User: Which surface does this 75-residue minibinder cover on its target, a DNA-binding HxlR family transcriptional regulator from Acidobacteriaceae?

Target: MSKTVAMSLRLDRVLLDQIAGQWTLLVLGALCDNEGRARFNAIKRAVPGISQKTLTQCLRQLERNGLVQRRVLTQSPLGVEYSFTKLGDTLETPVAALYEWTATYSAAVRAAQARYDGKTCKK

Starting binder: SRKEERKLRLIAKLFKVWRGARAGKSRRELERIARRYGVSREIFREYIRYYRELKRRGIKPWFLYIYKFVDRVIP

A model of the two together, with the target as the first chain:
């Protein structure tokens, strides 16, 4: 690949993959559902199908990236609470833009899909 | 479905109001945005009430709360 093409497509792919993982947006949504902070088990209940191991890995990656902070609760019950950091808040804009796009253009995309499928089915 | 299409249309409109609210625009400015994008006065009032309640409780009013709000008003 030429340097010109590689530079024009330059992405921090490692960071992008860590943020755009299939579970990351759902975990962030679960924190929103739980008033911006939530205990581990509340997050797990809010993300159907996620394993405890996968949720632990996702939360640790978000913490390592500085997007979520972890707090040990010393009152009953003992446990761990997760919440957004100031850096984590900066994800709102790009994720909101993606969600807004899907809301705005879903009907147009579905119409295009149907038109394509009708042409492909005929041939 | 037709119901899901209705929800998505309202969600898209409320994103405009939400961006204004996050930017600190006044109630009057937000009403103007709502009228421009076709959000009824009733829906606007209920959404802003919901947004402010979240803030009063110390909850960041993330864009995902638009989806919860719309699910409640279009069940």
């Amino acid at each position: 690949m030429s340097k010109t093409v590689a530079m024009s497509l330059r992405l921090d792919r490692v960071l992008l993959d860590q943020i755009a993982g299939q579970w990351t947006l759902l975990v962030l949504g679960a924190l929103c559902d739980n008033e911006g902070r939530a205990r581990f088990n509340a997050i797990k209940r809010a993300v159907p199908g996620i394993s405890q191991k996968t949720l632990t890995q996702c939360l640790r990656q978000l913490e390592r990236n500085g997007l979520v902070q972890r707090r040990v609760l010393t009152q009953s019950p003992l446990g761990v609470e997760y919440s957004f950091t100031k850096l984590g808040d900066t994800l709102e804009t790009p994720v909101a833009a993606l969600y807004e796009w899907t809301a705005t253009y879903s009907a147009a995309v579905r119409a295009a899909q149907a038109r394509y499928d009708g042409k492909t089915c005929k041939k | 479905s037709r119901k899901e299409e209705r929800k998505l249309r309202l969600i898209a409109k409320l994103f405009k109001v939400w961006r204004g609210a996050r930017a600190g625009k006044s109630r009057r400015e937000l009403e103007r945005i709502a009228r421009r994008y076709g959000v009824s006065r009733e829906i606007f009032r209920e959404y802003i009430r919901y947004y402010r309640e979240l803030k009063r409780r110390g909850i960041k009013p993330w864009f995902l709360y638009i989806y919860k709000f719309v699910d409640r008003v279009i069940p």

Expert: It covers the target's helical face from D89 to T104 and a neighbouring patch from G29 to E35, both mixing nonpolar and acidic residues. All structures and binding effects here are computed, not measured. Each variant carries replacements in the template, the best binder so far.

User: How would you classify F to Y at position 15 with F to L at position 63: enhancing, neutral or detrimental?

Expert: Strongly detrimental, by prediction. The binder's two phenylalanines share target A96 and Y99, and the variant has no reliable placement. Adding a hydroxyl or losing a ring could spoil that packing.

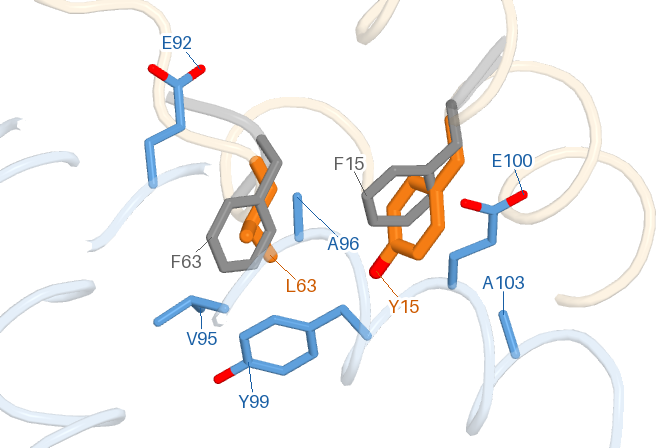
F to Y at position 15 and F to L at position 63 near target A96 and Y99, with old side chains gray, new ones orange and target residues blue. Each close-up shows one of several predicted models, with close polar atoms joined by dashes; only those that persist from model to model count as bonds in the text.

User: What does L to R at position 64 with K to E at position 68 do to affinity?

Expert: Nothing meaningful; predicted affinity holds steady. Position 64 gives up packing against target G29, C32 and Y99 but takes over position 68's salt bridge to target D33, which may compensate. The template stays.

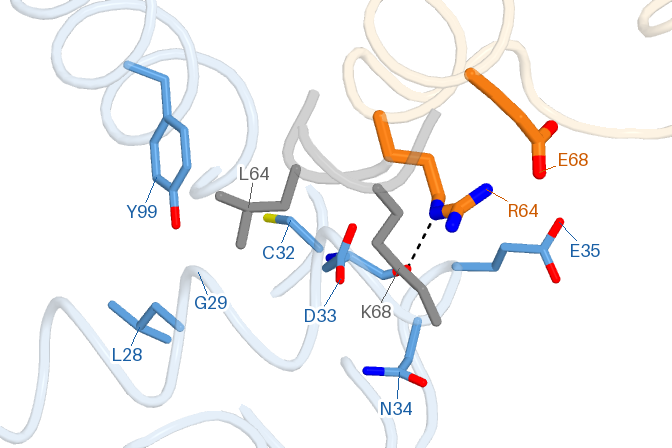
L to R at position 64 and K to E at position 68 near target C32 and D33.

User: Does the variant with F to Y at position 63 bind more tightly than the template?

Expert: No, modelled binding is weaker. The ring keeps target V95, A96 and Y99 but loses E92, and binder L64 loses target Y99. The hydroxyl seems to fit this largely nonpolar spot poorly.

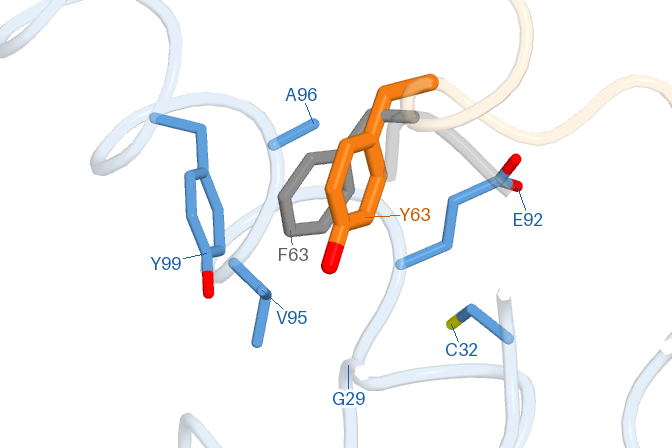
F to Y at position 63 near target V95, A96 and Y99.

User: Suppose R to P at position 22 and Y to H at position 67 were present. Would the binder be poorer?

Expert: Yes, it is predicted to be far poorer. Binder R22 pairs with target E92, and binder Y67 rests on target Y99; the variant cannot be placed confidently. Proline may distort the first helix, though histidine could also contribute.

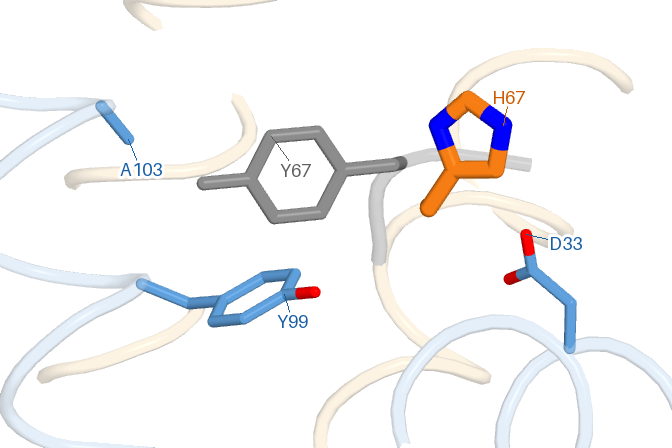
Y to H at position 67 near target Y99.

User: How would you classify I to L at position 59?

Expert: Neutral in the predictions, so it is not kept. Either side chain lies against target E35, suggesting that this binder loop position tolerates different branching.

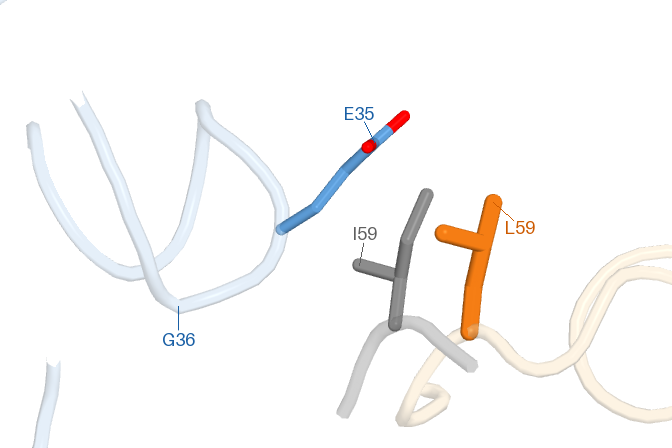
I to L at position 59 near target E35.

User: What does F to N at position 15 with I to L at position 59 do?

Expert: It lowers expected affinity sharply, leaving no dependable bound structure. The leucine is harmless alone, which points to asparagine, probably too small and polar to replace a ring spanning target A96, Y99 and E100.

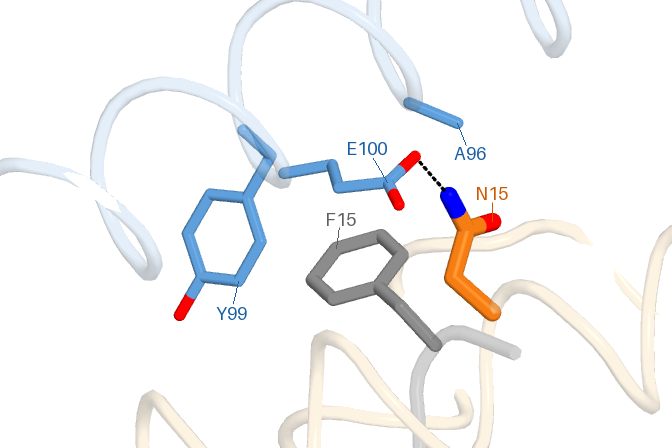
F to N at position 15 near target A96, Y99 and E100.

User: Does R to D at position 27 tighten binding?

Expert: No, computed binding is essentially unchanged, and the template stays. Neither residue, on the binder's second helix, makes lasting contact with the target, which may explain why reversing the charge matters little.

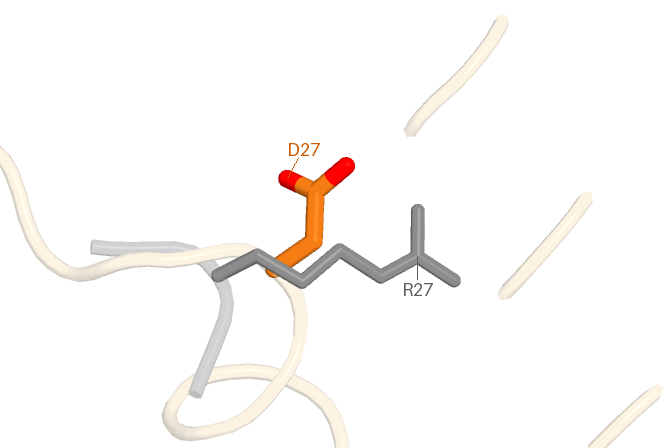
R to D at position 27, with no target residue close enough to draw.

User: Would A to D at position 12 with F to W at position 63 make a poorer binder?

Expert: Yes, by prediction, and its placement is uncertain. Binder A12 fits against target A103 and T104, where a charge may be unwelcome, while tryptophan may crowd target V95 and A96. Either could be responsible.

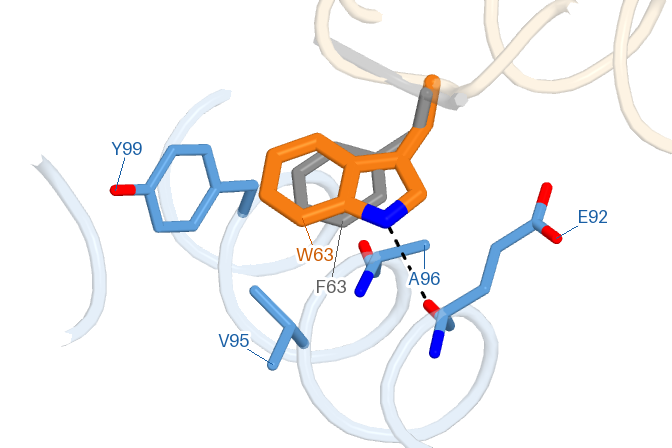
F to W at position 63 near target V95, A96 and Y99.

User: Is R to H at position 22 enhancing, neutral or detrimental?

Expert: Neutral as modelled, and not carried forward. The salt bridge to target E92 becomes a hydrogen bond, so a polar partner appears sufficient.

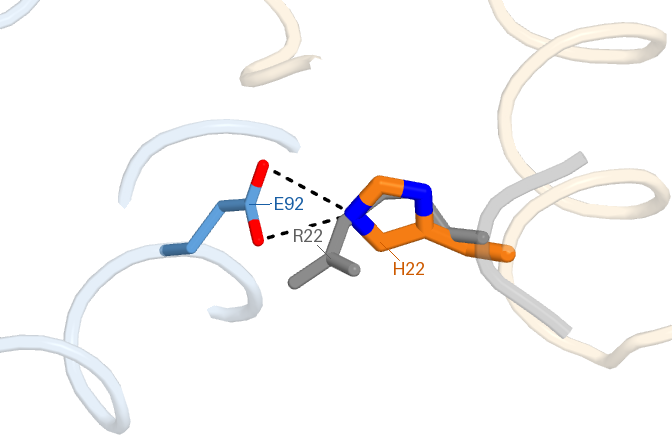
R to H at position 22 near target E92.

User: What happens to affinity with I to M at position 59 and Y to W at position 67?

Expert: Predicted affinity falls. The positions still touch target E35 and Y99 respectively, but binder R57 loses its salt bridge to target E35, and binder Y65 its hydrogen bond to target C32. The new shapes may shift their neighbours.

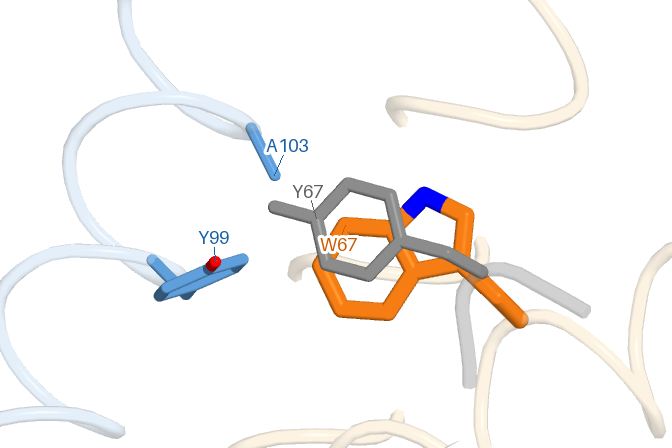
Y to W at position 67 near target Y99 and A103.

User: Does the variant with R to I at position 19 bind more tightly?

Expert: No, it is expected to bind more weakly. Its bound arrangement is unclear, but isoleucine cannot make arginine's salt bridge to target E100, a plausible cause.

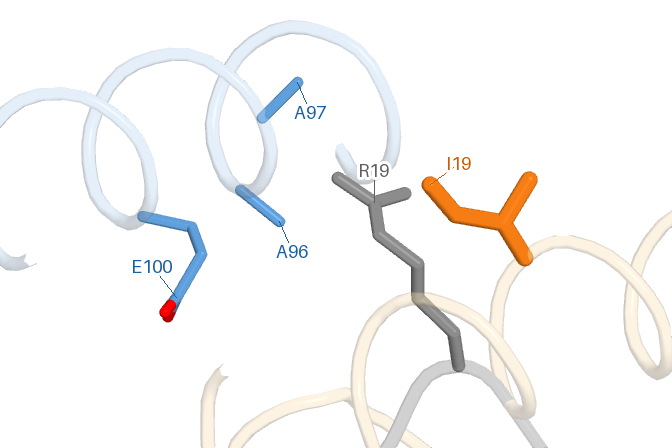
R to I at position 19 near target E100.

User: Suppose R to D at position 27 and L to M at position 64 were present. Would binding suffer?

Expert: No, predicted binding improves, and this becomes the template. Position 27 makes no steady contact and its replacement is neutral alone, so methionine probably supplies the gain. It touches target G29, C32 and Y99 as leucine does, perhaps fitting better through flexibility.

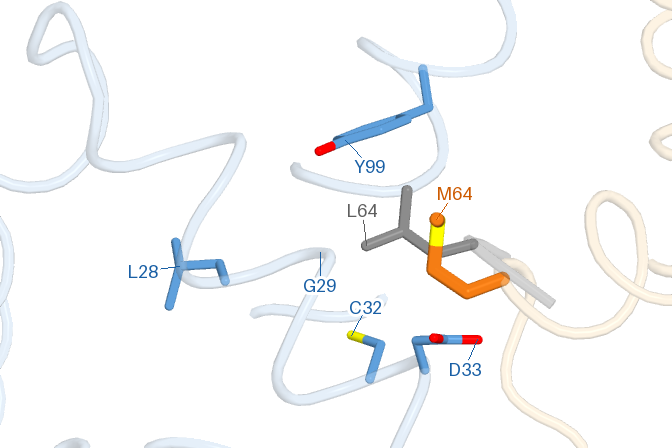
L to M at position 64 near target G29, C32 and Y99.

User: How would you classify L to V at position 8 with M to L at position 64?

Expert: Detrimental, as computed. Position 8 still meets target A103 and position 64 keeps its partners, though binder K68 stops packing against target D33. Giving up methionine likely costs something; valine's share is unknown.

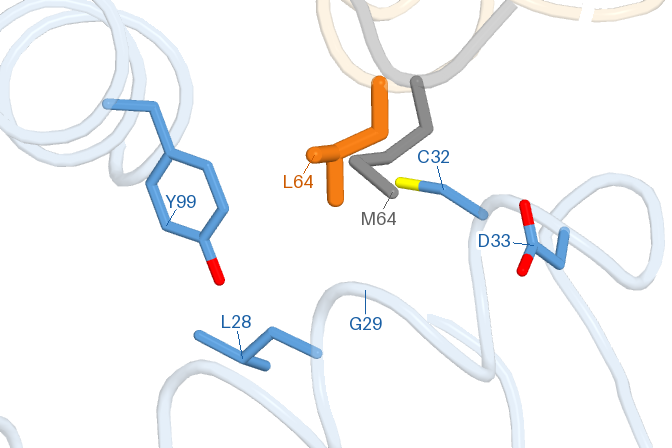
M to L at position 64 near target G29, C32 and Y99.

User: What does I to E at position 11 with K to S at position 16 do?

Expert: It greatly lowers predicted affinity, and no convincing complex emerges. Glutamate puts charge where isoleucine meets target A103, and serine cannot keep lysine's salt bridge to target E100. Both could hurt.

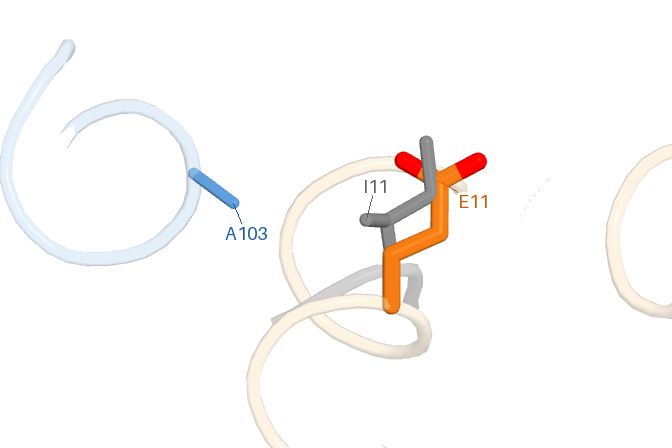
I to E at position 11 near target A103.

User: Is binding tighter with K to R at position 16 and F to M at position 63?

Expert: No, modelled binding is far weaker, with no trustworthy placement. Arginine retains the charge that pairs with target E100, so losing the ring against target V95, A96 and Y99 seems the likelier cause, though it is not isolated.

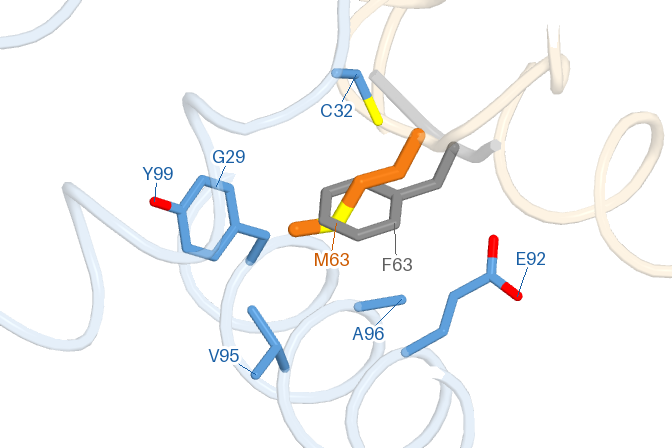
F to M at position 63 near target V95, A96 and Y99.

User: Would Y to M at position 65 make a poorer binder?

Expert: No, a better one by prediction, and the new template. Tyrosine's hydrogen bond, by now to the backbone of target E35, disappears, and methionine has no stable partner. However, binder W62 gains target D33 and G36, and binder F63 gains a backbone hydrogen bond to target E92, so the neighbours may settle better.

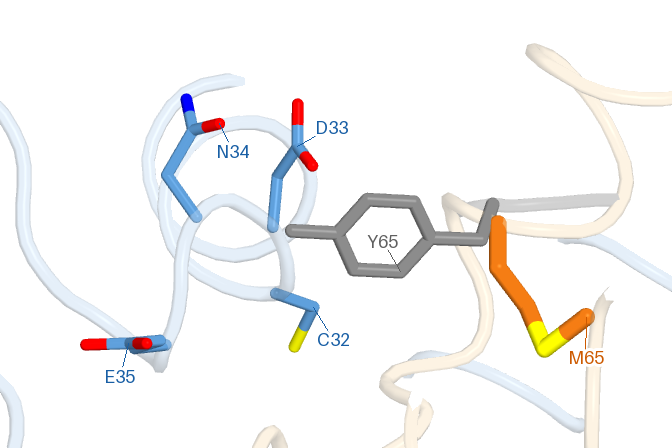
Y to M at position 65 near target C32 through E35.

User: How would you classify F to H at position 15 with F to V at position 63?

Expert: Severely detrimental in the predictions, with no well-defined complex. Histidine is more polar and valine much smaller, so they probably cover target A96 and Y99 less well than the phenylalanines.

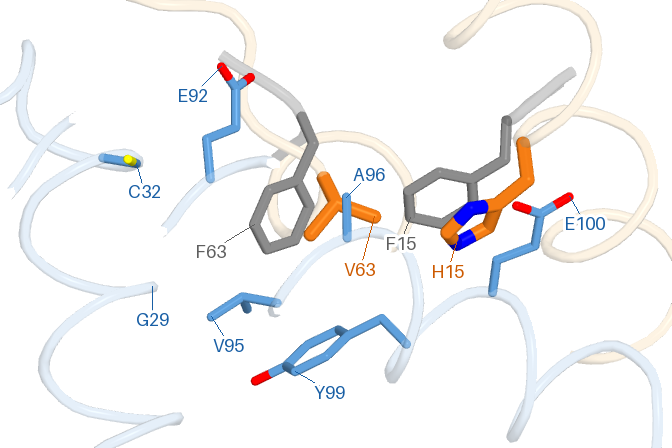
F to H at position 15 and F to V at position 63 near target A96 and Y99.

User: What does K to R at position 60 with K to H at position 68 do to affinity?

Expert: It raises predicted affinity, and both enter the template. Arginine keeps the salt bridges to target D89 and E92. Position 68 trades a salt bridge to target D33 and a hydrogen bond to N34 for packing and hydrogen bonding with D33. Either replacement might improve the fit.

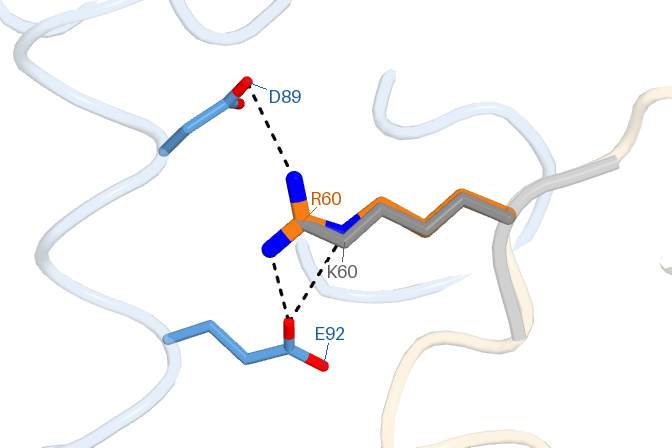
K to R at position 60 near target D89 and E92.

User: Does the variant with W to K at position 62 bind more tightly?

Expert: No, computed binding is weaker. Lysine gains a salt bridge to target D89 as binder R60 loses its own, and it gives up target N34, E35, G36 and F84. Charge apparently cannot replace the broad ring.

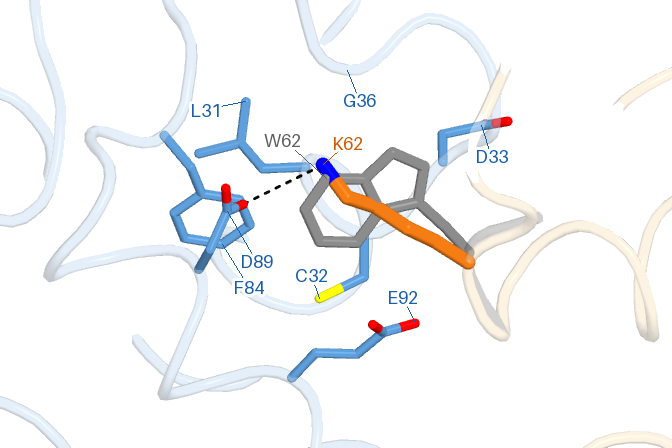
W to K at position 62 near target C32, F84 and D89.

User: Which design is best overall, and what does this target want?

Expert: The best, predicted to bind far better than the start, is: SRKEERKLRLIAKLFKVWRGARAGKSDRELERIARRYGVSREIFREYIRYYRELKRRGIRPWFMMIYHFVDRVIP

It carries R to D at position 27, K to R at position 60, L to M at position 64, Y to M at position 65 and K to H at position 68.

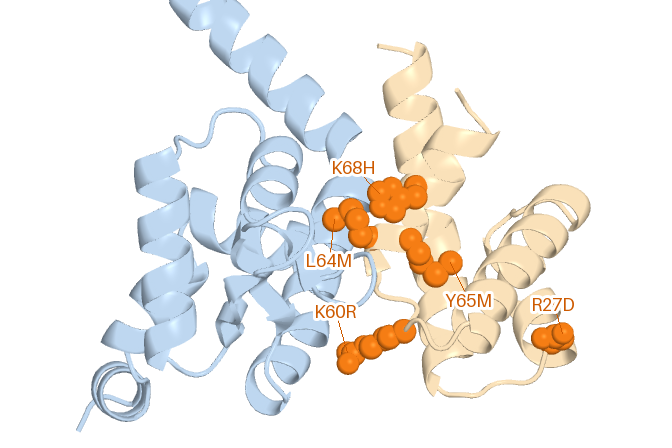
The final complex, with the target pale blue, the binder pale orange and replaced side chains as orange spheres.

The predictions favor a nonpolar core: binder F15 and F63 over target A96 and Y99, binder W62 between target C32 and F84, and flexible binder M64 beside target G29. Binder L8, I11 and A12 extend the packing to target A103, and binder Y67 adds a ring against target Y99.

Around that core, they favor positive or hydrogen-bonding partners for the target's acids: binder K16 and R19 for E100, R60 for D89 and E92, arginine or histidine at position 22 for E92, and H68 for D33. Methionine is preferred to tyrosine at position 65, while positions 27 and 59 allow some variation. They disfavor replacing the core rings, even with other aromatics at position 63, or removing the charge at position 19. Acids facing target A103 and proline in the first helix also look risky, though that evidence comes only from paired replacements.